The target is a bacterial helix-turn-helix domain protein: MTTHRKRTNTDVRAEKDALYADLERGALTLGQATRRMRKIIGVSQAEYATQILKIYPRVLMAIENDRGNPTLETLEKVAKPFGLKVAFVREKPETREGEQ

The starting design is a 64-residue minibinder: SEEEEREIKAAIQTAVHATEPSTTTESLEQALEVLKEAIRKLGERSAFLFFKDRIEDVLAARAQ

A model of the two together, with the target as the first chain:
């Protein structure tokens, strides 16, 4: 019997929570985070780009590989399904030139 | 099948539109029912489960 069942609702929630934790600690590049998001939803790059994000597939591929120069609008599209937004994060002002 | 793929895409599109910040609670509830029916008819696909979970989180947050 070929199983098409991939994951449970608990699996999806656990993977989503793990993604948010990794984002909070700054552990992921934008490309790594974007690919994780797509894998959690369980779709191909083409499906994610055309059906969910409404961007060209080649743009999504570039983002996932940490290449290209995506616009702010594109990054906001990537963030939206996960309830995220694009914003600045403050560097620690007491360190010299980003030290520590 | 082609018809099954069309139904999957339609359910996902409904869910994507429902994730817009301005979506009314009533529209979110309608999208949730679309996803429940899609799961029943087309199976527990990861995309359906993800959006169902996402919409449930939004509805729960609004109920507070």
């Amino acid at each position: 019997m070929t199983t098409h069942r991939k994951r449970t609702n608990t699996d999806v929630r656990a993977e989503k929570d793990a993604l948010y934790a990794d984002l909070e600690r700054g552990a992921l590049t934008l490309g790594q985070a974007t690919r994780r998001m797509r894998k959690i939803i369980g779709v191909s790059q083409a499906e994610y780009a055309t059906q969910i994000l409404k961007i060209y597939p080649r743009v999504l591929m570039a983002i996932e590989n940490d290449r290209g120069n995506p616009t702010l609008e594109t990054l906001e599209k990537v963030a939206k399904p996960f309830g995220l937004k694009v914003a600045f994060v403050r560097e620690k002002p007491e360190t010299r030139e980003g030290e520590q | 099948s082609e018809e099954e793929e069309r139904e999957i895409k339609a359910a996902i599109q409904t869910a994507v539109h429902a994730t817009e910040p301005s979506t009314t609670t009533e529209s979110l509830e309608q999208a949730l029912e679309v996803l429940k029916e899609a799961i029943r008819k087309l199976g527990e696909r990861s995309a359906f489960l993800f959006f169902k979970d996402r919409i449930e989180d939004v509805l729960a947050a609004r109920a507070q």

The binder's helix 3 lies against a hydrophobic patch made of target V12, I40, I41, P81 and F82, with the basic R13 and K16 alongside. Its helix 1 reaches target Q51, I52 and K54. Nothing here is measured in a lab: both the structures and the effect of each change are computed predictions.

Each round changes the baseline, the best design so far. Residues belong to the binder unless assigned to the target.

We begin with F51->V in helix 3, where the phenylalanine rests against target I52. After this change, the predicted affinity is far lower. No reliable bound arrangement emerges, perhaps because valine is too short to fill the ring's place.

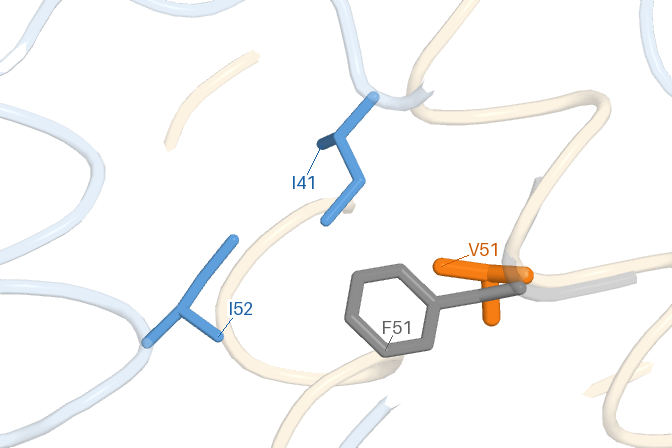
F51->V near target I41 and I52, with the old side chain gray, the new one orange and target residues blue. The close-ups each come from a single predicted structure, whose polar contacts are dashed; a bond that most other predictions lack is treated as absent in the text.

Next door, F50->K replaces a ring that sits among target V12, I40, I41, P81 and F82. When lysine is introduced, predicted binding declines steeply. The binder cannot be placed with confidence, probably because burying a charge among nonpolar side chains is costly.

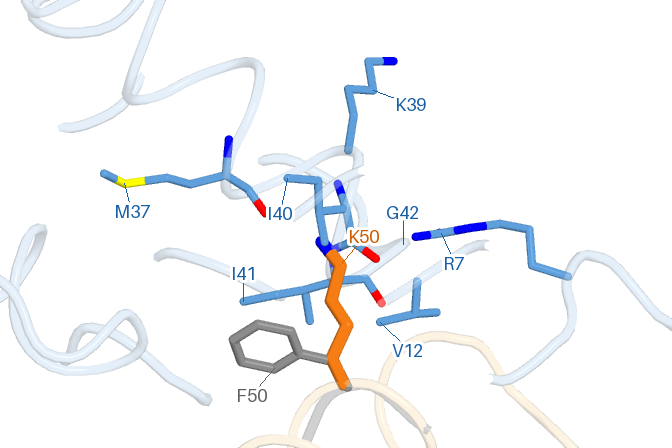
F50->K laid onto the earlier design's pose, near target V12, I40 and I41.

F51->M returns to the ring touching target I52. Once it is made, the modelled interaction is severely undermined, and the pose is again uncertain. Methionine is long and hydrophobic, so the position seems to need something more, likely a flat, rigid ring.

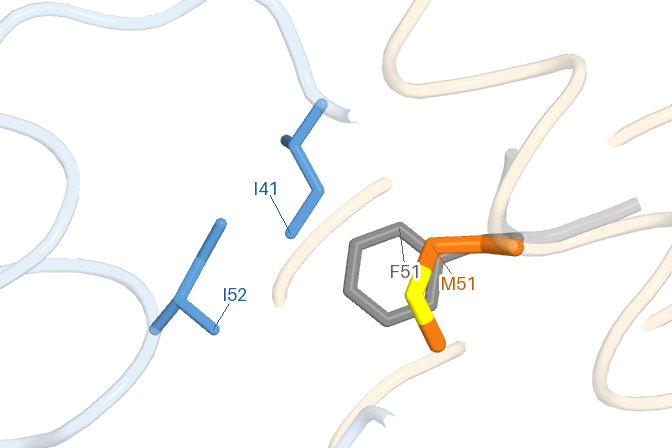
F51->M near target I41 and I52.

E20->N alters a loop glutamate that leans on target K80 and forms a salt bridge with it. Afterward, the predicted affinity is about the same. Asparagine hydrogen-bonds to that lysine, suggesting that a neutral polar partner suffices. The baseline keeps E20.

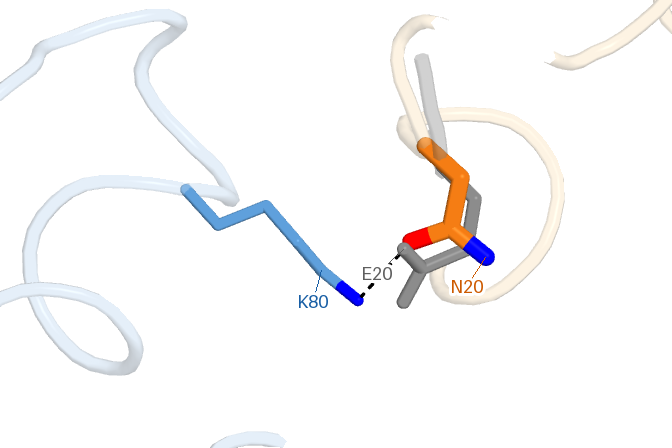
E20->N beside target K80.

In helix 3, D57->H replaces an aspartate that forms salt bridges with target R13 and K16. With histidine in the baseline, predicted binding declines. H57 holds no lasting contact, although F50 now touches target K16. A mostly neutral ring is probably a poor partner for these positive charges.

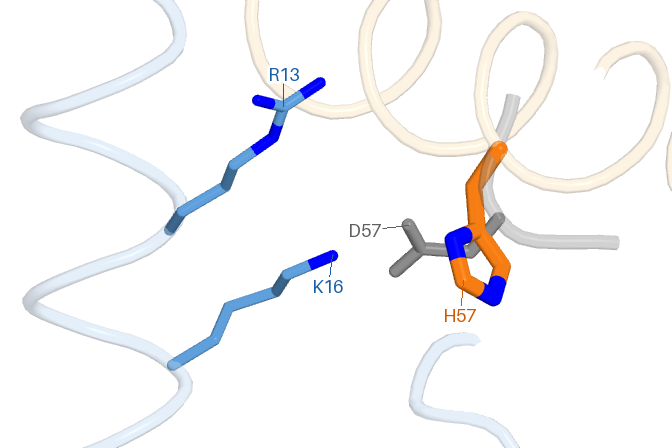
D57->H near target R13 and K16.

The next round pairs F51->L, at the contact with target I52, with D53->N, at a helix 3 aspartate bridging target R13 and K16. Once both are made, the computed interaction is greatly weakened and no dependable pose remains. Losing the ring could be enough, given the earlier rounds, but the lost charge may also contribute.

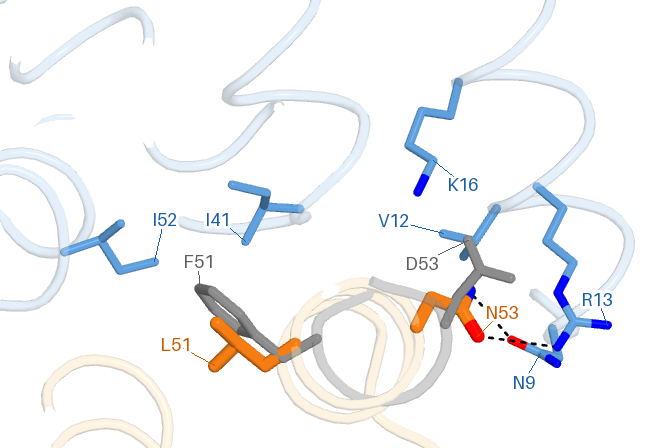
D53->N and F51->L near target R13, K16, I41 and I52.

R45->Y sits in the loop before helix 3, where the arginine has no steady hold on the target. After the swap, the predicted affinity is higher, and this design becomes the baseline. Y45 packs against target H4 and K6, I8 also meets target H4, and S46 gains a backbone hydrogen bond with target R5. Tyrosine likely gives the target's basic N-terminal tail a surface to rest on while removing a repelling charge. The gain comes even though E5 now lies near the like-charged target E47.

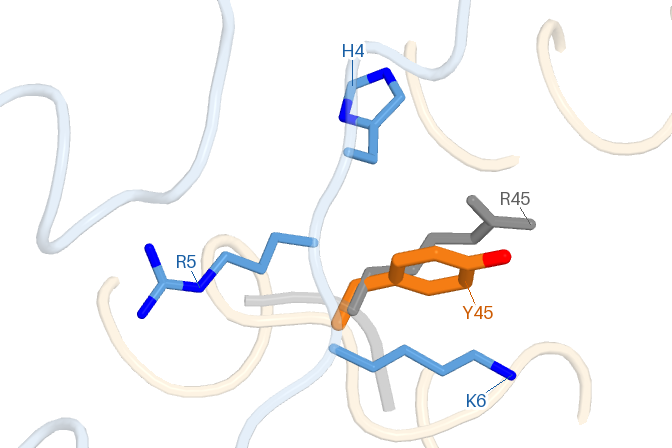
R45->Y beside target H4, R5 and K6.

F50->R replaces the ring in the hydrophobic patch, while R54->N replaces a helix 3 arginine that hydrogen-bonds to the backbone of target P81. When both are introduced, predicted binding falls sharply and the binder finds no convincing placement. This echoes lysine at position 50, though the two changes cannot be separated here.

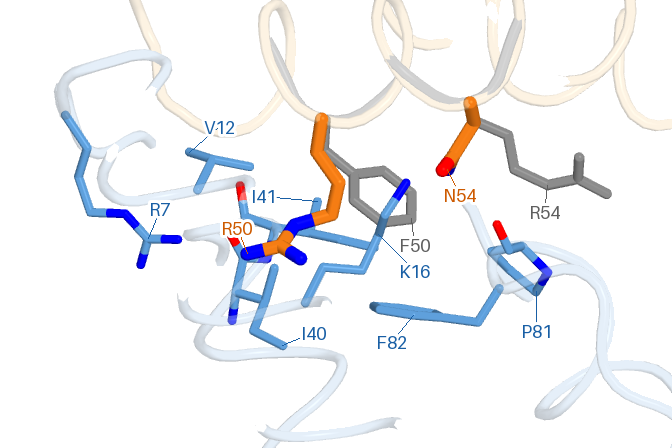
F50->R and R54->N laid onto the earlier design's pose, near target V12, I40, I41, P81 and F82.

V16->A shortens a helix 1 contact with target I52, and R54->V removes the side chain bonded to target P81. Once these are made, the modelled interaction is undermined. A16 loses touch with the target, and V54 only grazes target K16 and P81. Q13 also loses its hydrogen bonds to target Q51 and K54, and D57 its salt bridge to target K16. Either smaller side chain may be loosening the fit.

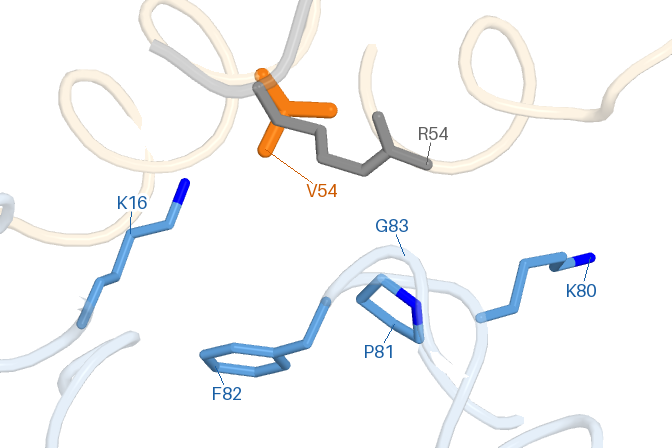
R54->V near target K16, P81 and F82.

E44->N changes a loop residue whose backbone hydrogen-bonds to that of target R7. After this change, the predicted affinity is higher, and N44 joins the baseline. The backbone bond persists, S46 now packs against target R5 and D53 against target V12, while R54 loses its bond to target P81. Asparagine may suit the loop's shape better, but the contacts offer no clear explanation.

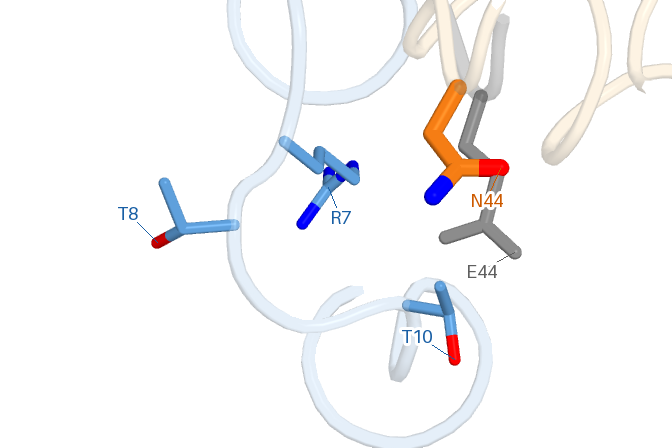
E44->N near target R7, T8 and T10.

I8->L alters the helix 1 residue touching target H4, and D57->E lengthens the acid paired with target R13 and K16. When they enter the baseline, predicted binding improves, so both are carried forward. L8 still meets target H4, and E57 bridges only to target K16. E5 gains contact with target M1, while I12 leaves target I52. Both changes keep their chemistry and favor helix formation, which may help, but neither can be credited alone.

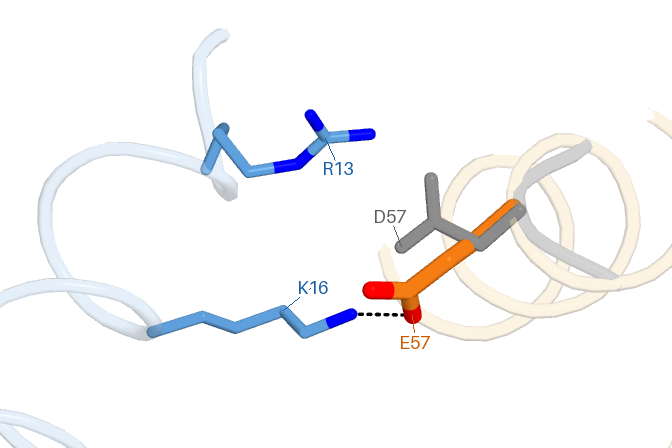
D57->E near target R13 and K16.

E5->K reverses the charge of a helix 1 residue that touches target M1 and T2 and hydrogen-bonds to the M1 backbone. It comes with F51->I, at the ring against target I52. Once both are made, the computed interaction is much weaker. K5 keeps only the packing on target M1, I51 has no steady partner, and F50 slips off target I40. The earlier rounds make the missing ring the likelier cause.

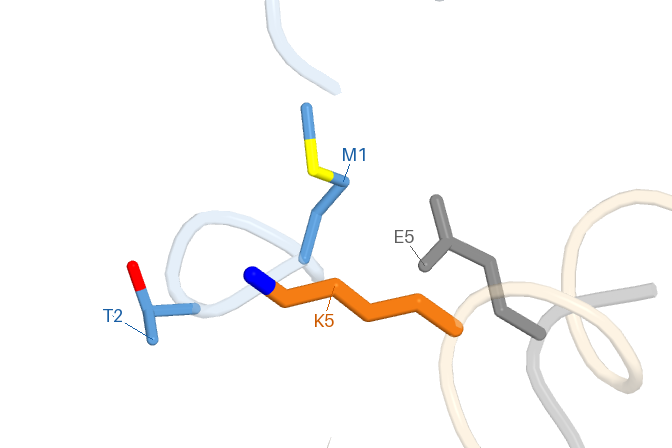
E5->K beside target M1 and T2.

E5->R reverses the same charge by itself, at the contact with target M1 and T2. Afterward, the predicted affinity is essentially unchanged, and the baseline keeps E5. The arginine touches target M1 without the hydrogen bond. A positive charge seems acceptable here, which points further toward F51->I as the trouble in the previous round.

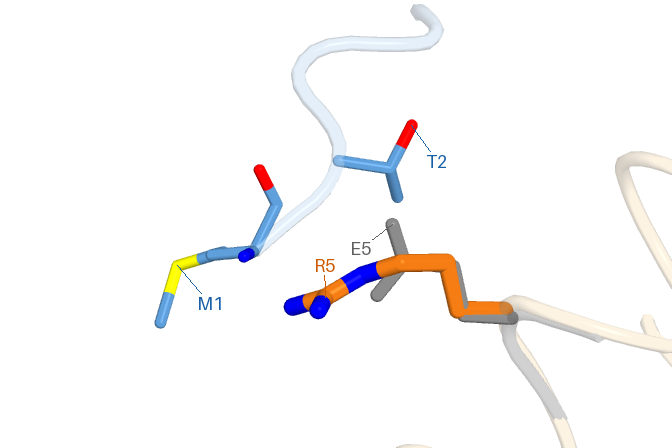
E5->R beside target M1 and T2.

G43->Q replaces a loop glycine with no steady target contact, and L49->I alters a helix 3 leucine that now lies against target R7 and T10. When the pair is introduced, predicted binding drops steeply. Q43 finds no partner, and I49 shifts to target N9 and V12. E5 loses target M1, and both L42 and Y45 lose target K6. The loop may need glycine's flexibility, or isoleucine's branching may displace the tail.

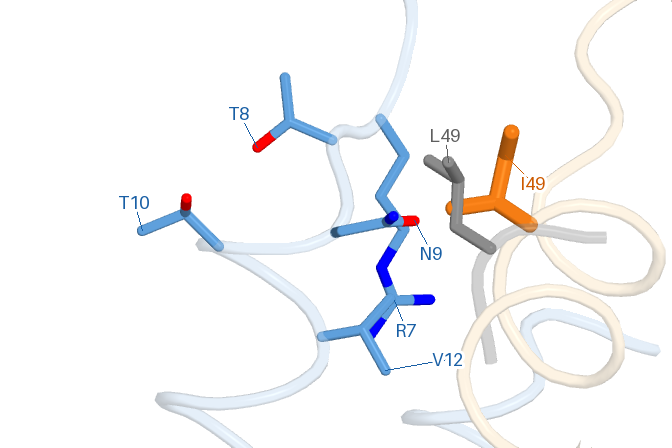
L49->I near target R7, N9, T10 and V12.

L8->K puts a charge where leucine packs against target H4. Once it is made, the modelled interaction is badly undermined. K8 merely brushes target E47, E5 leaves target M1, and the backbone bonds from L42 and N44 to target K6 and R7 disappear. A hydrophobic side chain here probably helps hold the whole tail in place.

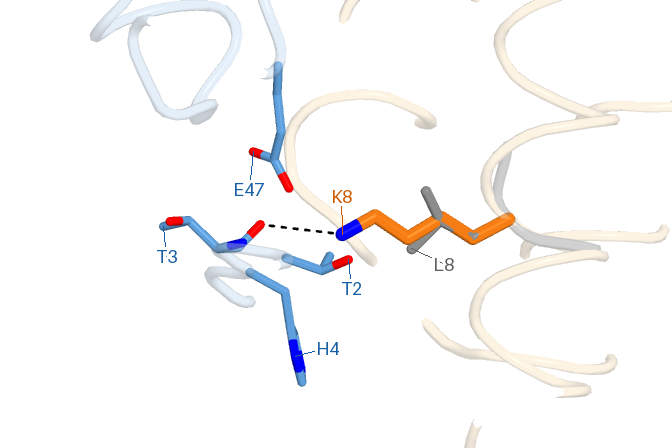
L8->K near target H4 and E47.

L49->Q changes only the leucine against target R7 and T10. After this change, the predicted affinity is far lower. Q49 moves to target N9, and although N44 gains a hydrogen bond to the backbone of target R7, L42 and S46 lose theirs to target K6 and I40. Leucine's nonpolar shape appears to help seat the tail, which would also fit the isoleucine round.

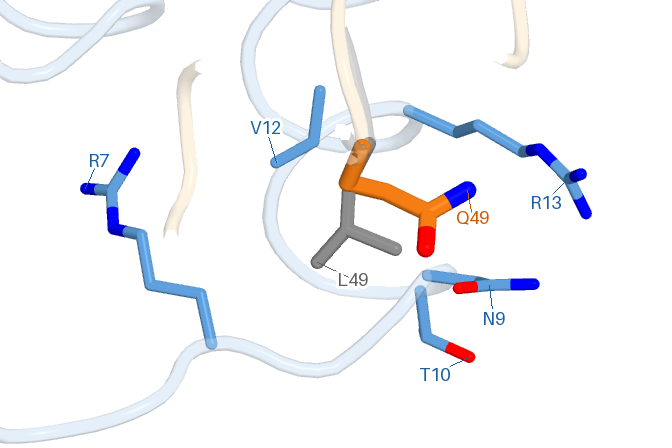
L49->Q near target R7, N9 and T10.

E20->D shortens the loop acid paired with target K80. When it is introduced, predicted binding holds steady, and the baseline stays as it is. The salt bridge survives, so this position seems tolerant of length as well as loss of charge.

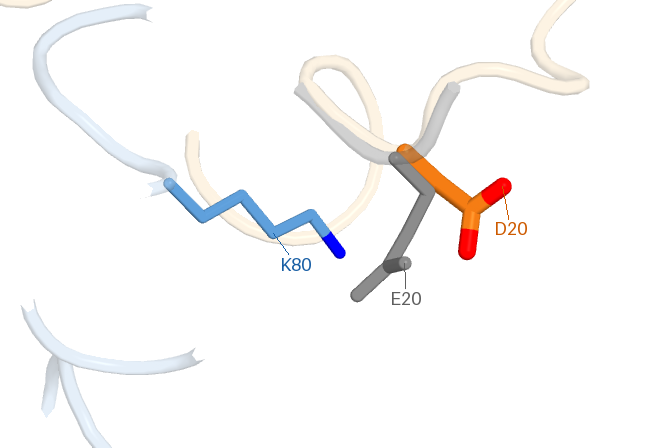
E20->D beside target K80.

D53->P replaces the helix 3 aspartate bridging target R13 and K16. Once it is made, the computed interaction is greatly weakened. P53 makes no lasting contact, S46 loses its bonds to target I40 and I41, and E5 leaves target M1. New contacts from I12, S46 and L49 do not compensate. Proline removes the charge and likely distorts the helix, so both effects may matter.

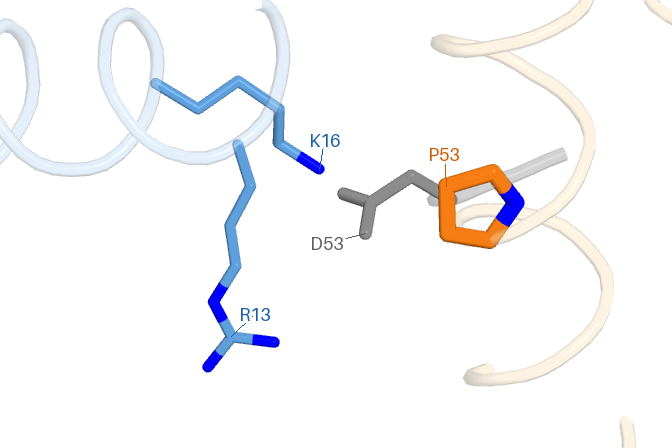
D53->P near target R13 and K16.

The best design carries I8->L, E44->N, R45->Y and D57->E. It has a confidently modelled interface and is predicted to bind far better than the start.

Its sequence is: SEEEERELKAAIQTAVHATEPSTTTESLEQALEVLKEAIRKLGNYSAFLFFKDRIEEVLAARAQ

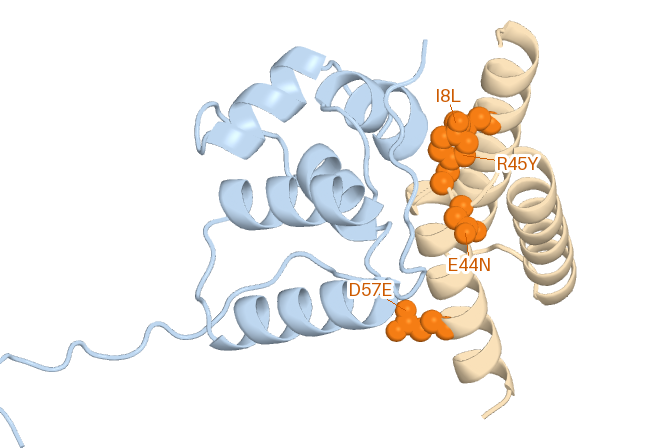
The whole final complex, with the target pale blue, the binder pale orange and side chains that differ from the start as orange spheres.

Against this target, the predictions favor an aromatic core: F50 in the patch of target V12, I40, I41, P81 and F82, and F51 against target I52. Beside it, they favor acids at 53 and 57, facing target R13 and K16. They also reward holding the target's N-terminal tail, with a hydrophobic residue at 8, tyrosine at 45, leucine at 49 and asparagine at 44, in a stretch whose backbone bonds to target R5, K6 and R7. Positions 5 and 20 accept other polar side chains.

The predictions argue against a positive charge at 8 or 50, a nonaromatic residue at 51, glutamine at 49, proline at 53 and histidine at 57. G43, V16 and R54 are safest left alone, though each is only tested alongside another change.